Side-chain replacements in a nanobody against a DUF4911 protein

The target was a DUF4911 domain-containing protein from Bacillota: MTDMIRIRVNSQDINYINRIMEGYEHLGVVTTVNKEEGVLAIRVTPDTRREVETILNHLPVSFQFV

The starting binder was this nanobody: QVQLVESGGGVVQPGRSLRLSCAASGSVSNIIFMGWYRQAPGKQRELVASIDSPVGRTNYADSVKGRFTISRDNSKNTMYLQMNSLKPEDTAVYYCYALAYFRDSSGRHRVYEYWGQGTQVTVSS

Co-folded model of the target and the binder:
Amino acid sequence: MTDMIRIRVNSQDINYINRIMEGYEHLGVVTTVNKEEGVLAIRVTPDTRREVETILNHLPVSFQFV
Amino acid sequence: QVQLVESGGGVVQPGRSLRLSCAASGSVSNIIFMGWYRQAPGKQRELVASIDSPVGRTNYADSVKGRFTISRDNSKNTMYLQMNSLKPEDTAVYYCYALAYFRDSSGRHRVYEYWGQGTQVTVSS
């Protein structure tokens, strides 16, 4: 079963988040939904959702769940 | 597993410097994020500085910007906190922290938090 985590970030932080998650694609895969609005979707599983949220909350970026 | 051992704390006068070290051992290639937290008596533990492993982006609490510098020596698996222009309000126990990524015994992907035992920094006359 696949879950989505949707976040809005400053558009300048999109590349940073992509680079961080590239090392952890087995936890979650990032897709840019709207580059101008800074909307990203991260495809996770029920087993990895908490782990991905923990990683996101440690990053030095402002984001909102959307 | 990851083990963290801090060193470098002590008692110093205001305006002086200290350098904290955190030696990481074990499965260090799995570390996502390392940082320093501090806790003064009666206060909540707060983030002081951090550095991520994949990119190397640093972050600092506003109260230490321009005075503290976090760095990493990958050849020694050691993170440093250079603390300059120390003030009495920097007095706290400083903890090394790591977030690391492992598979558990059932094969599931998990992130784990690791803490050092802390090192005391005291800034007073």

The site spanned helical target residues, including Asp13, Tyr16, Ile20, Thr54, Ile55 and His58, and loop residues such as Tyr24, Leu27 and Pro60. Numbering is sequential along each chain, not by an antibody scheme. All structures and binding changes were computed, and none was checked by experiment. Each step was compared with the parent, the best design up to then.

The first step, Arg110Ser, replaced a CDR3 arginine that only grazed the target's Asp47 and Glu51. Predicted affinity was much lower, and no reliable pose emerged. A positive charge near those acids may have mattered more than the light contact suggested.

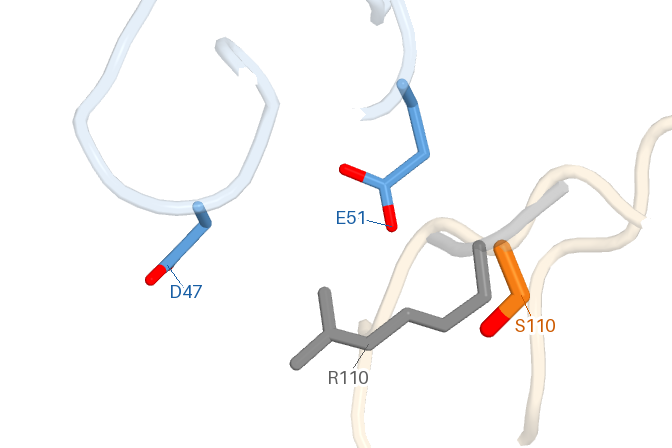
Arg110Ser beside target Asp47 and Glu51, with the old side chain gray, the new one orange and target residues blue. Dashes in these pictures mark polar contacts in a single prediction; the text goes by what most predictions agree on, which may be fewer bonds.

Ile31Pro altered a CDR1 residue that brushed the target's Tyr24. It was predicted to be deleterious, and the binding pose became uncertain. Proline restricts the backbone and may have distorted the loop.

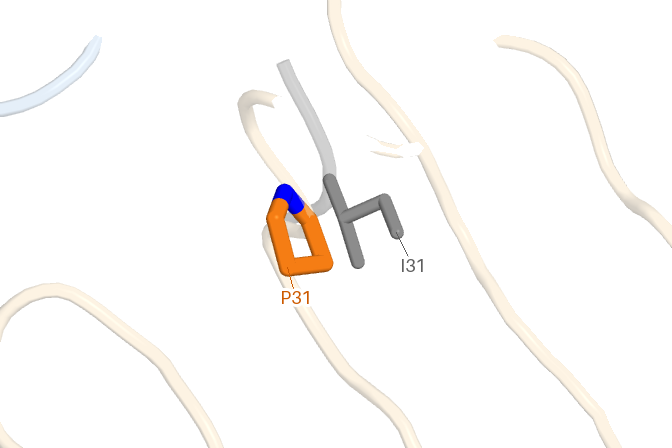
Ile31Pro, with no target residue near enough to draw.

In CDR2, Val55Ile enlarged a side chain resting on target Tyr16, Arg19 and Ile20. The replacement was predicted to be neutral, so the parent stayed. Isoleucine touched the same residues, suggesting room for an extra carbon but no reward for it.

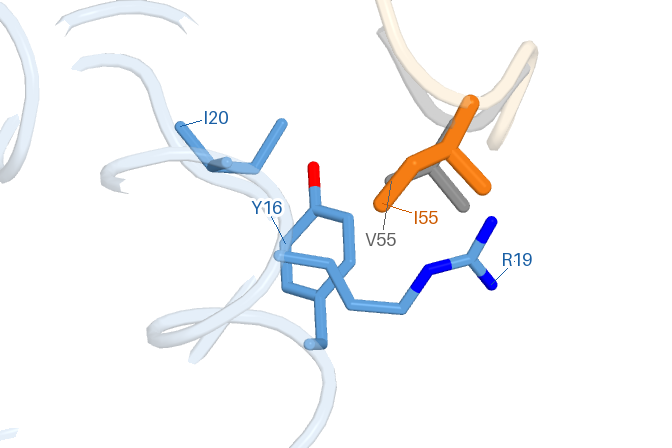
Val55Ile with target Tyr16, Arg19 and Ile20.

Tyr97Ala/Arg110Asn removed a CDR3 tyrosine that lay against the target's His58 and hydrogen-bonded to it, along with the arginine near target Asp47 and Glu51. The variant ranked far lower and could not be placed with confidence. Alanine offers neither ring nor hydroxyl, but losing the arginine had already been costly alone, so the tyrosine's share was unclear.

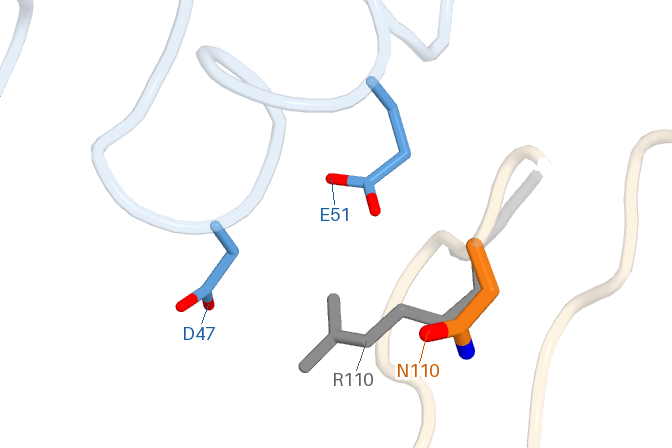
Arg110Asn with target Asp47 and Glu51.

Arg110Lys/Val111Ser changed the same arginine and its neighbor, a valine that contacted target Glu51 and Thr54 and made a backbone hydrogen bond to the former. The result was a predicted loss, with no dependable pose. Lysine kept the charge, so either charge alone was insufficient or the small, polar serine sacrificed useful packing.

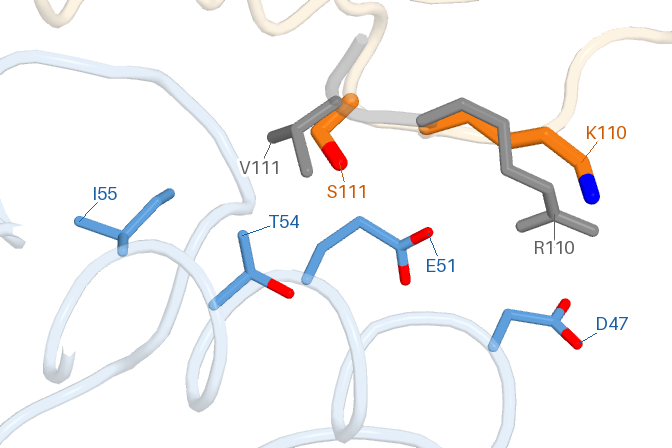
Arg110Lys/Val111Ser with target Asp47, Glu51, Thr54 and Ile55.

Asp52Asn modified a CDR2 aspartate that hydrogen-bonded to target Tyr16 and sat against both it and Ile20. By the model, this variant was far less likely to bind, and its pose was unresolved. Asparagine is nearly the same size, which pointed to the carboxylate, a stronger hydrogen-bond acceptor than an amide, as the important feature.

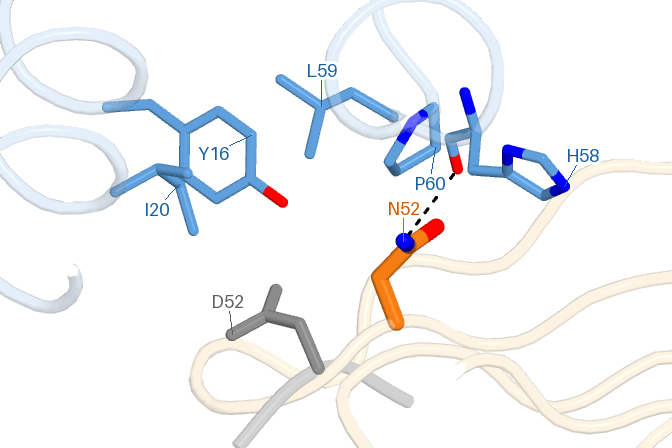
Asp52Asn with target Tyr16, Ile20, His58, Leu59 and Pro60.

Ser53Val/His109Thr paired a CDR2 position that had no steady target contact with a CDR3 histidine lying on target His26 and Leu27. Predicted affinity was higher, and the variant became the parent. Threonine kept the same partners and valine made no lasting contact, so the contacts did not explain the gain.

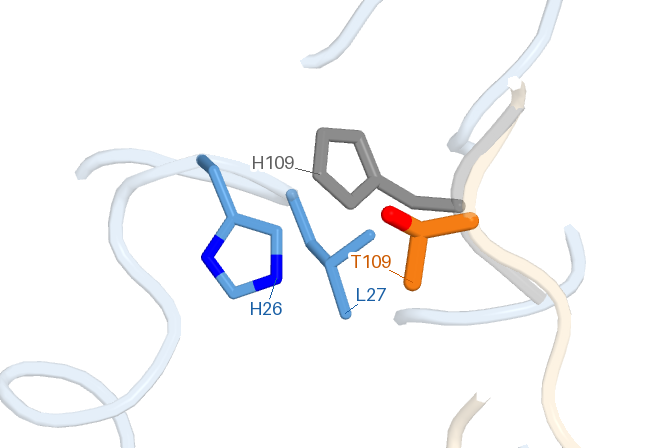
His109Thr with target His26 and Leu27.

Thr109His/Tyr112Glu restored the histidine in place of the threonine on target His26 and Leu27, and replaced a CDR3 tyrosine with no steady contact. This variant ranked higher and was carried forward, still bearing Val53. The binder's His109 now also reached target Thr48, while its Glu112 had no stable partner. Nearby, binder Leu99 gained target Ile55, and binder Tyr101 shifted from target Tyr24 toward His26 and Leu27. Binder Pro54 also left that tyrosine, and binder Arg110 lost a hydrogen bond to the backbone of target Asp47. CDR3 may have settled more favorably, though neither replacement could be credited alone.

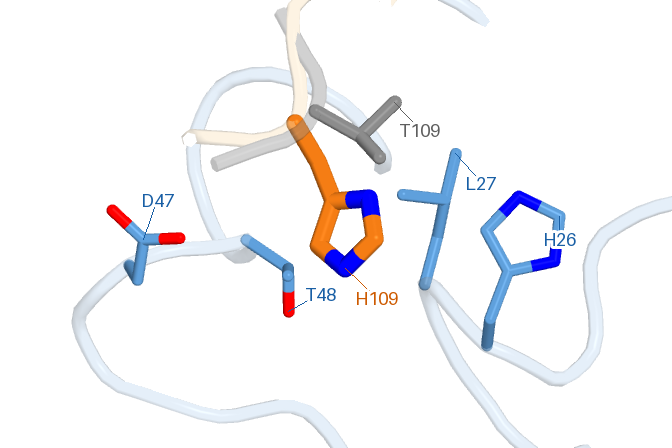
Thr109His with target His26, Leu27, Asp47 and Thr48.

Arg57Leu/Asn59Asp changed two CDR2 residues that touched the target's Pro60; the arginine also lay on target Tyr16 and formed a salt bridge with Asp13. A large predicted loss followed, without a trustworthy pose. Removing a positive charge and adding a negative one probably suited the region around that target aspartate poorly.

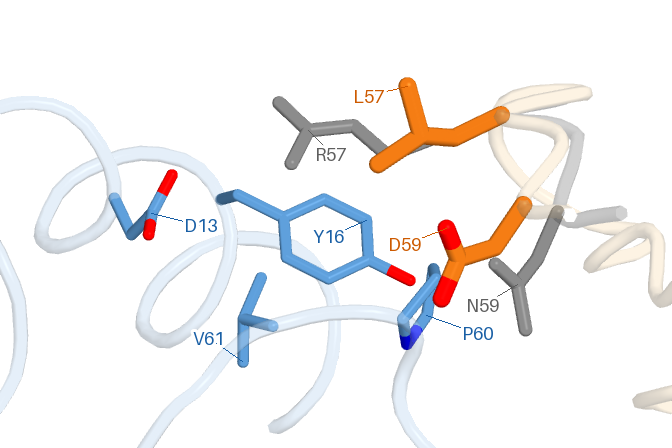
Arg57Leu/Asn59Asp with target Asp13, Tyr16, Pro60 and Val61.

Leu99Lys put a charge in place of a CDR3 leucine nestled against target Thr54, Ile55 and His58. It was predicted to be strongly deleterious, and the model found no convincing pose. Burying lysine against this helix would likely strip water from its charge without supplying an acidic partner.

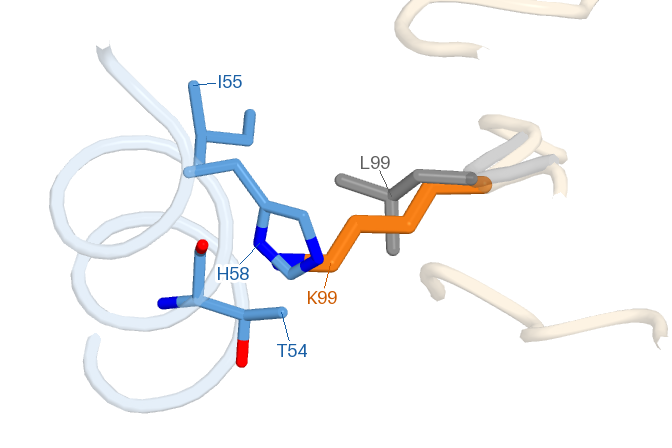
Leu99Lys laid onto the parent's pose, with target Thr54, Ile55 and His58.

Asp52Ala/Ala100Ser removed the carboxylate bonded to target Tyr16 and changed a CDR3 alanine with no regular contact. The pair ranked far lower and had no well-defined pose. Alanine's inability to make that hydrogen bond was a plausible cause, although the serine might have contributed.

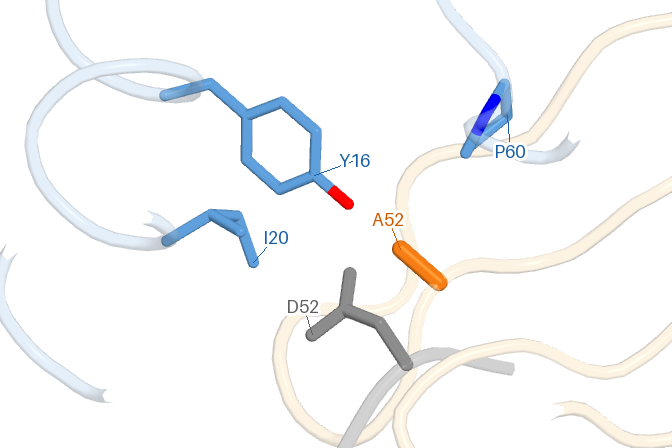
Asp52Ala with target Tyr16, Ile20 and Pro60.

Asp52Phe placed an aromatic ring where the aspartate had met target Tyr16 and Ile20. Predicted affinity was lower. The ring touched target Ile20, His58, Leu59 and Pro60, but the hydrogen bond disappeared, and binder Phe33, Pro54 and Val55 each lost a contact. Binder Tyr101 picked up target Tyr24 and Ile55. The added packing may have partly offset the missing carboxylate, since the loss was smaller than with asparagine.

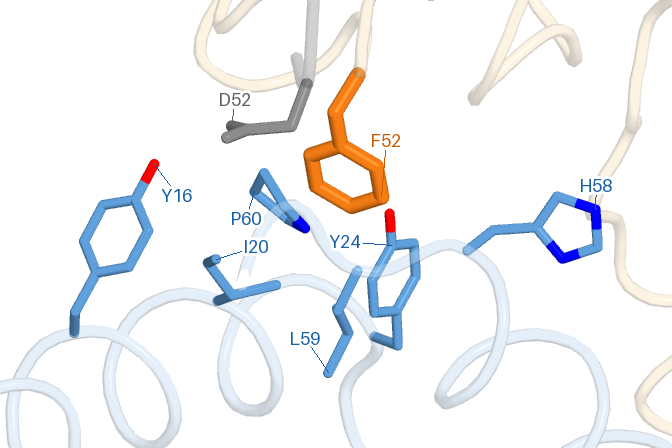
Asp52Phe with target Tyr16, Ile20, Tyr24, His58, Leu59 and Pro60.

Pro54Val/Arg57Lys replaced the CDR2 proline resting on target Ile20 and the arginine paired with target Asp13. The model judged the variant much less likely to bind. Lysine still touched target Tyr16 and Pro60 but formed no salt bridge. The new valine met target Tyr24 instead of Ile20, which binder Val55 also lost. Either the loss of proline's rigidity or lysine's shorter reach could have been responsible.

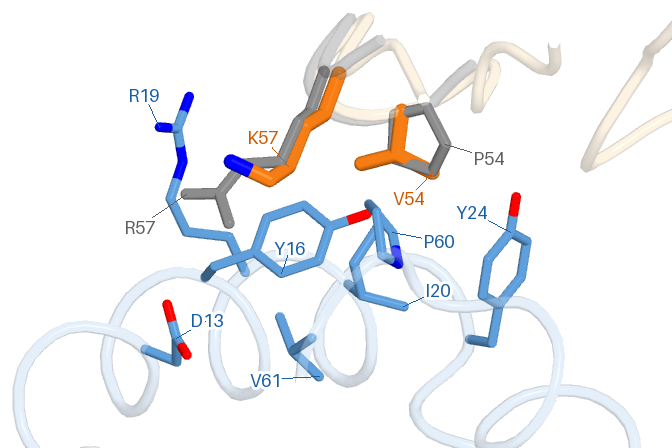
Pro54Val/Arg57Lys with target Asp13, Tyr16, Ile20, Tyr24 and Pro60.

Arg57Phe changed that arginine alone, at its contact with target Asp13, Tyr16 and Pro60. Predicted affinity was far lower, and the pose was uncertain. A ring can pack against tyrosine and proline but cannot pair with aspartate, so the salt bridge seemed important, consistent with the leucine and lysine variants.

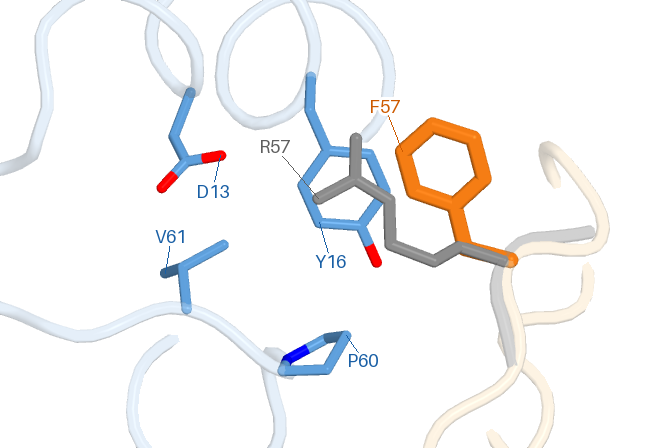
Arg57Phe laid onto the parent's pose, with target Asp13, Tyr16, Pro60 and Val61.

Asp52Ser/Pro54Ile altered two residues that touched target Ile20, one of them the hydrogen-bond partner of target Tyr16. The combination was predicted to be highly deleterious and yielded no reliable complex. Serine lacks the carboxylate and isoleucine frees the backbone, and their effects could not be separated.

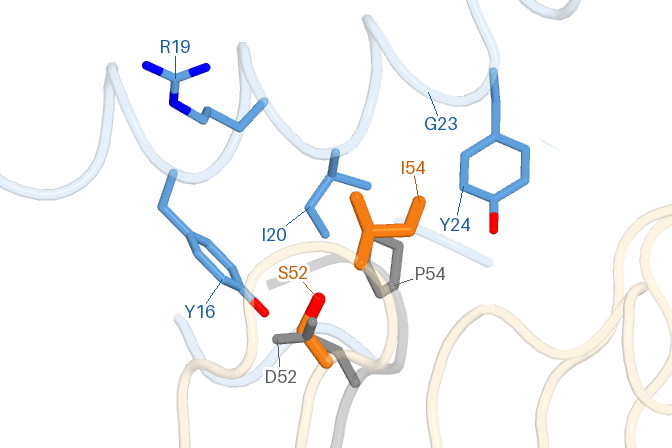
Asp52Ser/Pro54Ile with target Tyr16, Arg19, Ile20, Gly23 and Tyr24.

Ile32Leu/Arg110His exchanged a CDR1 isoleucine on target Tyr24 and Ile55 for its isomer, and replaced the arginine that by then only skimmed target Glu51. The variant ranked much lower. Both new residues kept those contacts, and binder Tyr101 even gained a hydrogen bond to target His26, so the contacts left the loss unexplained. It did match the losses in every other variant lacking Arg110.

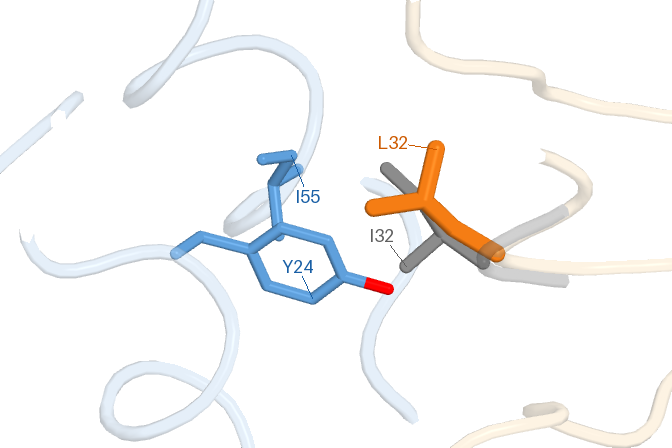
Ile32Leu with target Tyr24 and Ile55.

Pro54Ile/Val55Ser changed the neighboring CDR2 residues that together covered target Tyr16, Arg19 and Ile20. The predicted loss was large. Isoleucine merely grazed target Tyr24, and serine scarcely reached target Tyr16. Binder Ile32, Asp52 and Leu99 each lost a contact, although binder Glu113 gained target Thr54. Giving up a compact, nonpolar loop tip apparently loosened the wider interface.

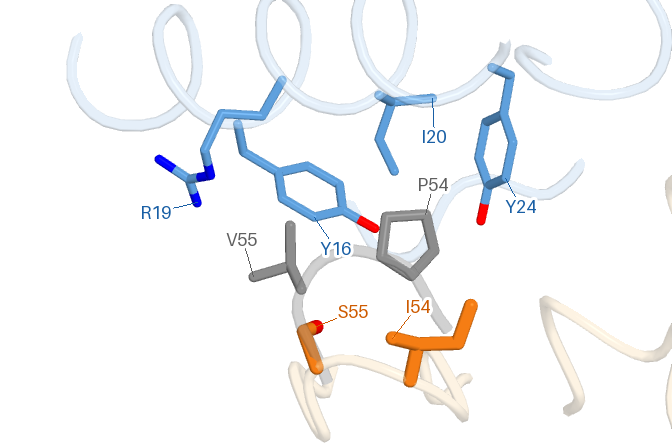
Pro54Ile/Val55Ser with target Tyr16, Arg19, Ile20 and Tyr24.

Asn30Ile replaced a CDR1 asparagine that had no steady target contact. It was predicted to be beneficial and was kept. Isoleucine settled on the target's Tyr24, while binder Tyr101 returned to that residue and hydrogen-bonded to its backbone. Binder Arg103 formed a salt bridge with target Glu25. Contacts from binder Val55, Tyr101 and Arg108 to target Ile20, His26 and Asp47, respectively, were lost. The nonpolar side chain probably helped by covering the tyrosine ring and steadying the adjacent CDR3.

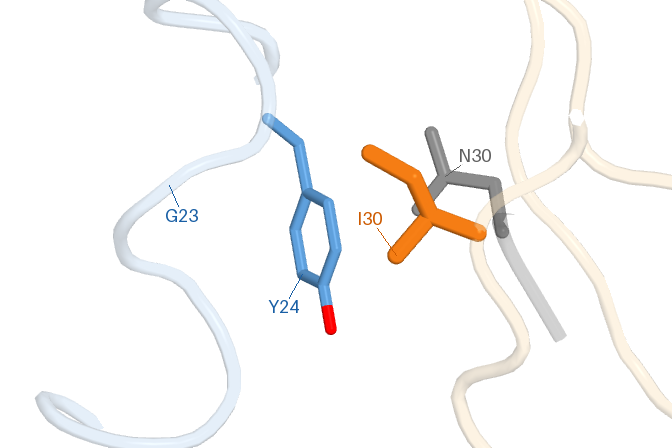
Asn30Ile with target Gly23 and Tyr24.

The best design overall carried Asn30Ile/Ser53Val/Tyr112Glu and ranked far higher than the start in predicted affinity. Its modelled interface, which was only moderately confident, included a salt bridge from binder Glu112 to target Arg50.

Its sequence was: QVQLVESGGGVVQPGRSLRLSCAASGSVSIIIFMGWYRQAPGKQRELVASIDVPVGRTNYADSVKGRFTISRDNSKNTMYLQMNSLKPEDTAVYYCYALAYFRDSSGRHRVEEYWGQGTQVTVSS

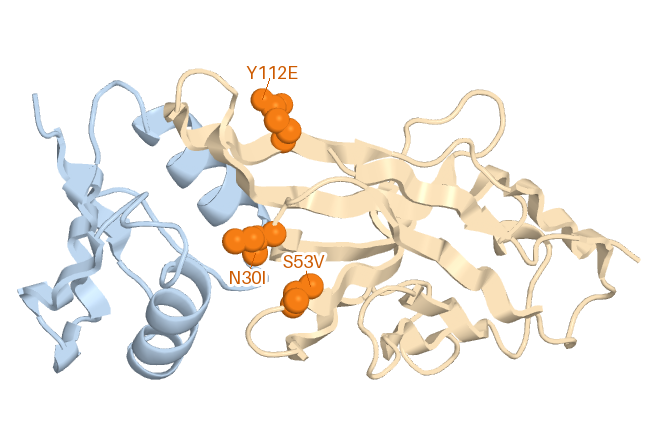
The final complex, with the target pale blue, the binder pale orange and side chains that differ from the start as orange spheres.

Against this target, the predictions favored an aspartate at binder position 52 for target Tyr16, an arginine at 57 for target Asp13, and a leucine at 99 against the helix bearing target Ile55 and His58. They also favored keeping binder Arg110, despite its sparse contacts. Target Tyr24 was best served by nonpolar cover, notably isoleucine at binder position 30, alongside the binder's Ile32 and Tyr101. Valine and isoleucine did about equally well at binder position 55. Support for the binder's Pro54, Tyr97 and Val111, and for its acquired Val53 and Glu112, was weaker because they changed only in combinations. The predictions argued against proline at 31, lysine at 99, and trading the charged residues at 52, 57 or 110 for neutral ones, even of similar size.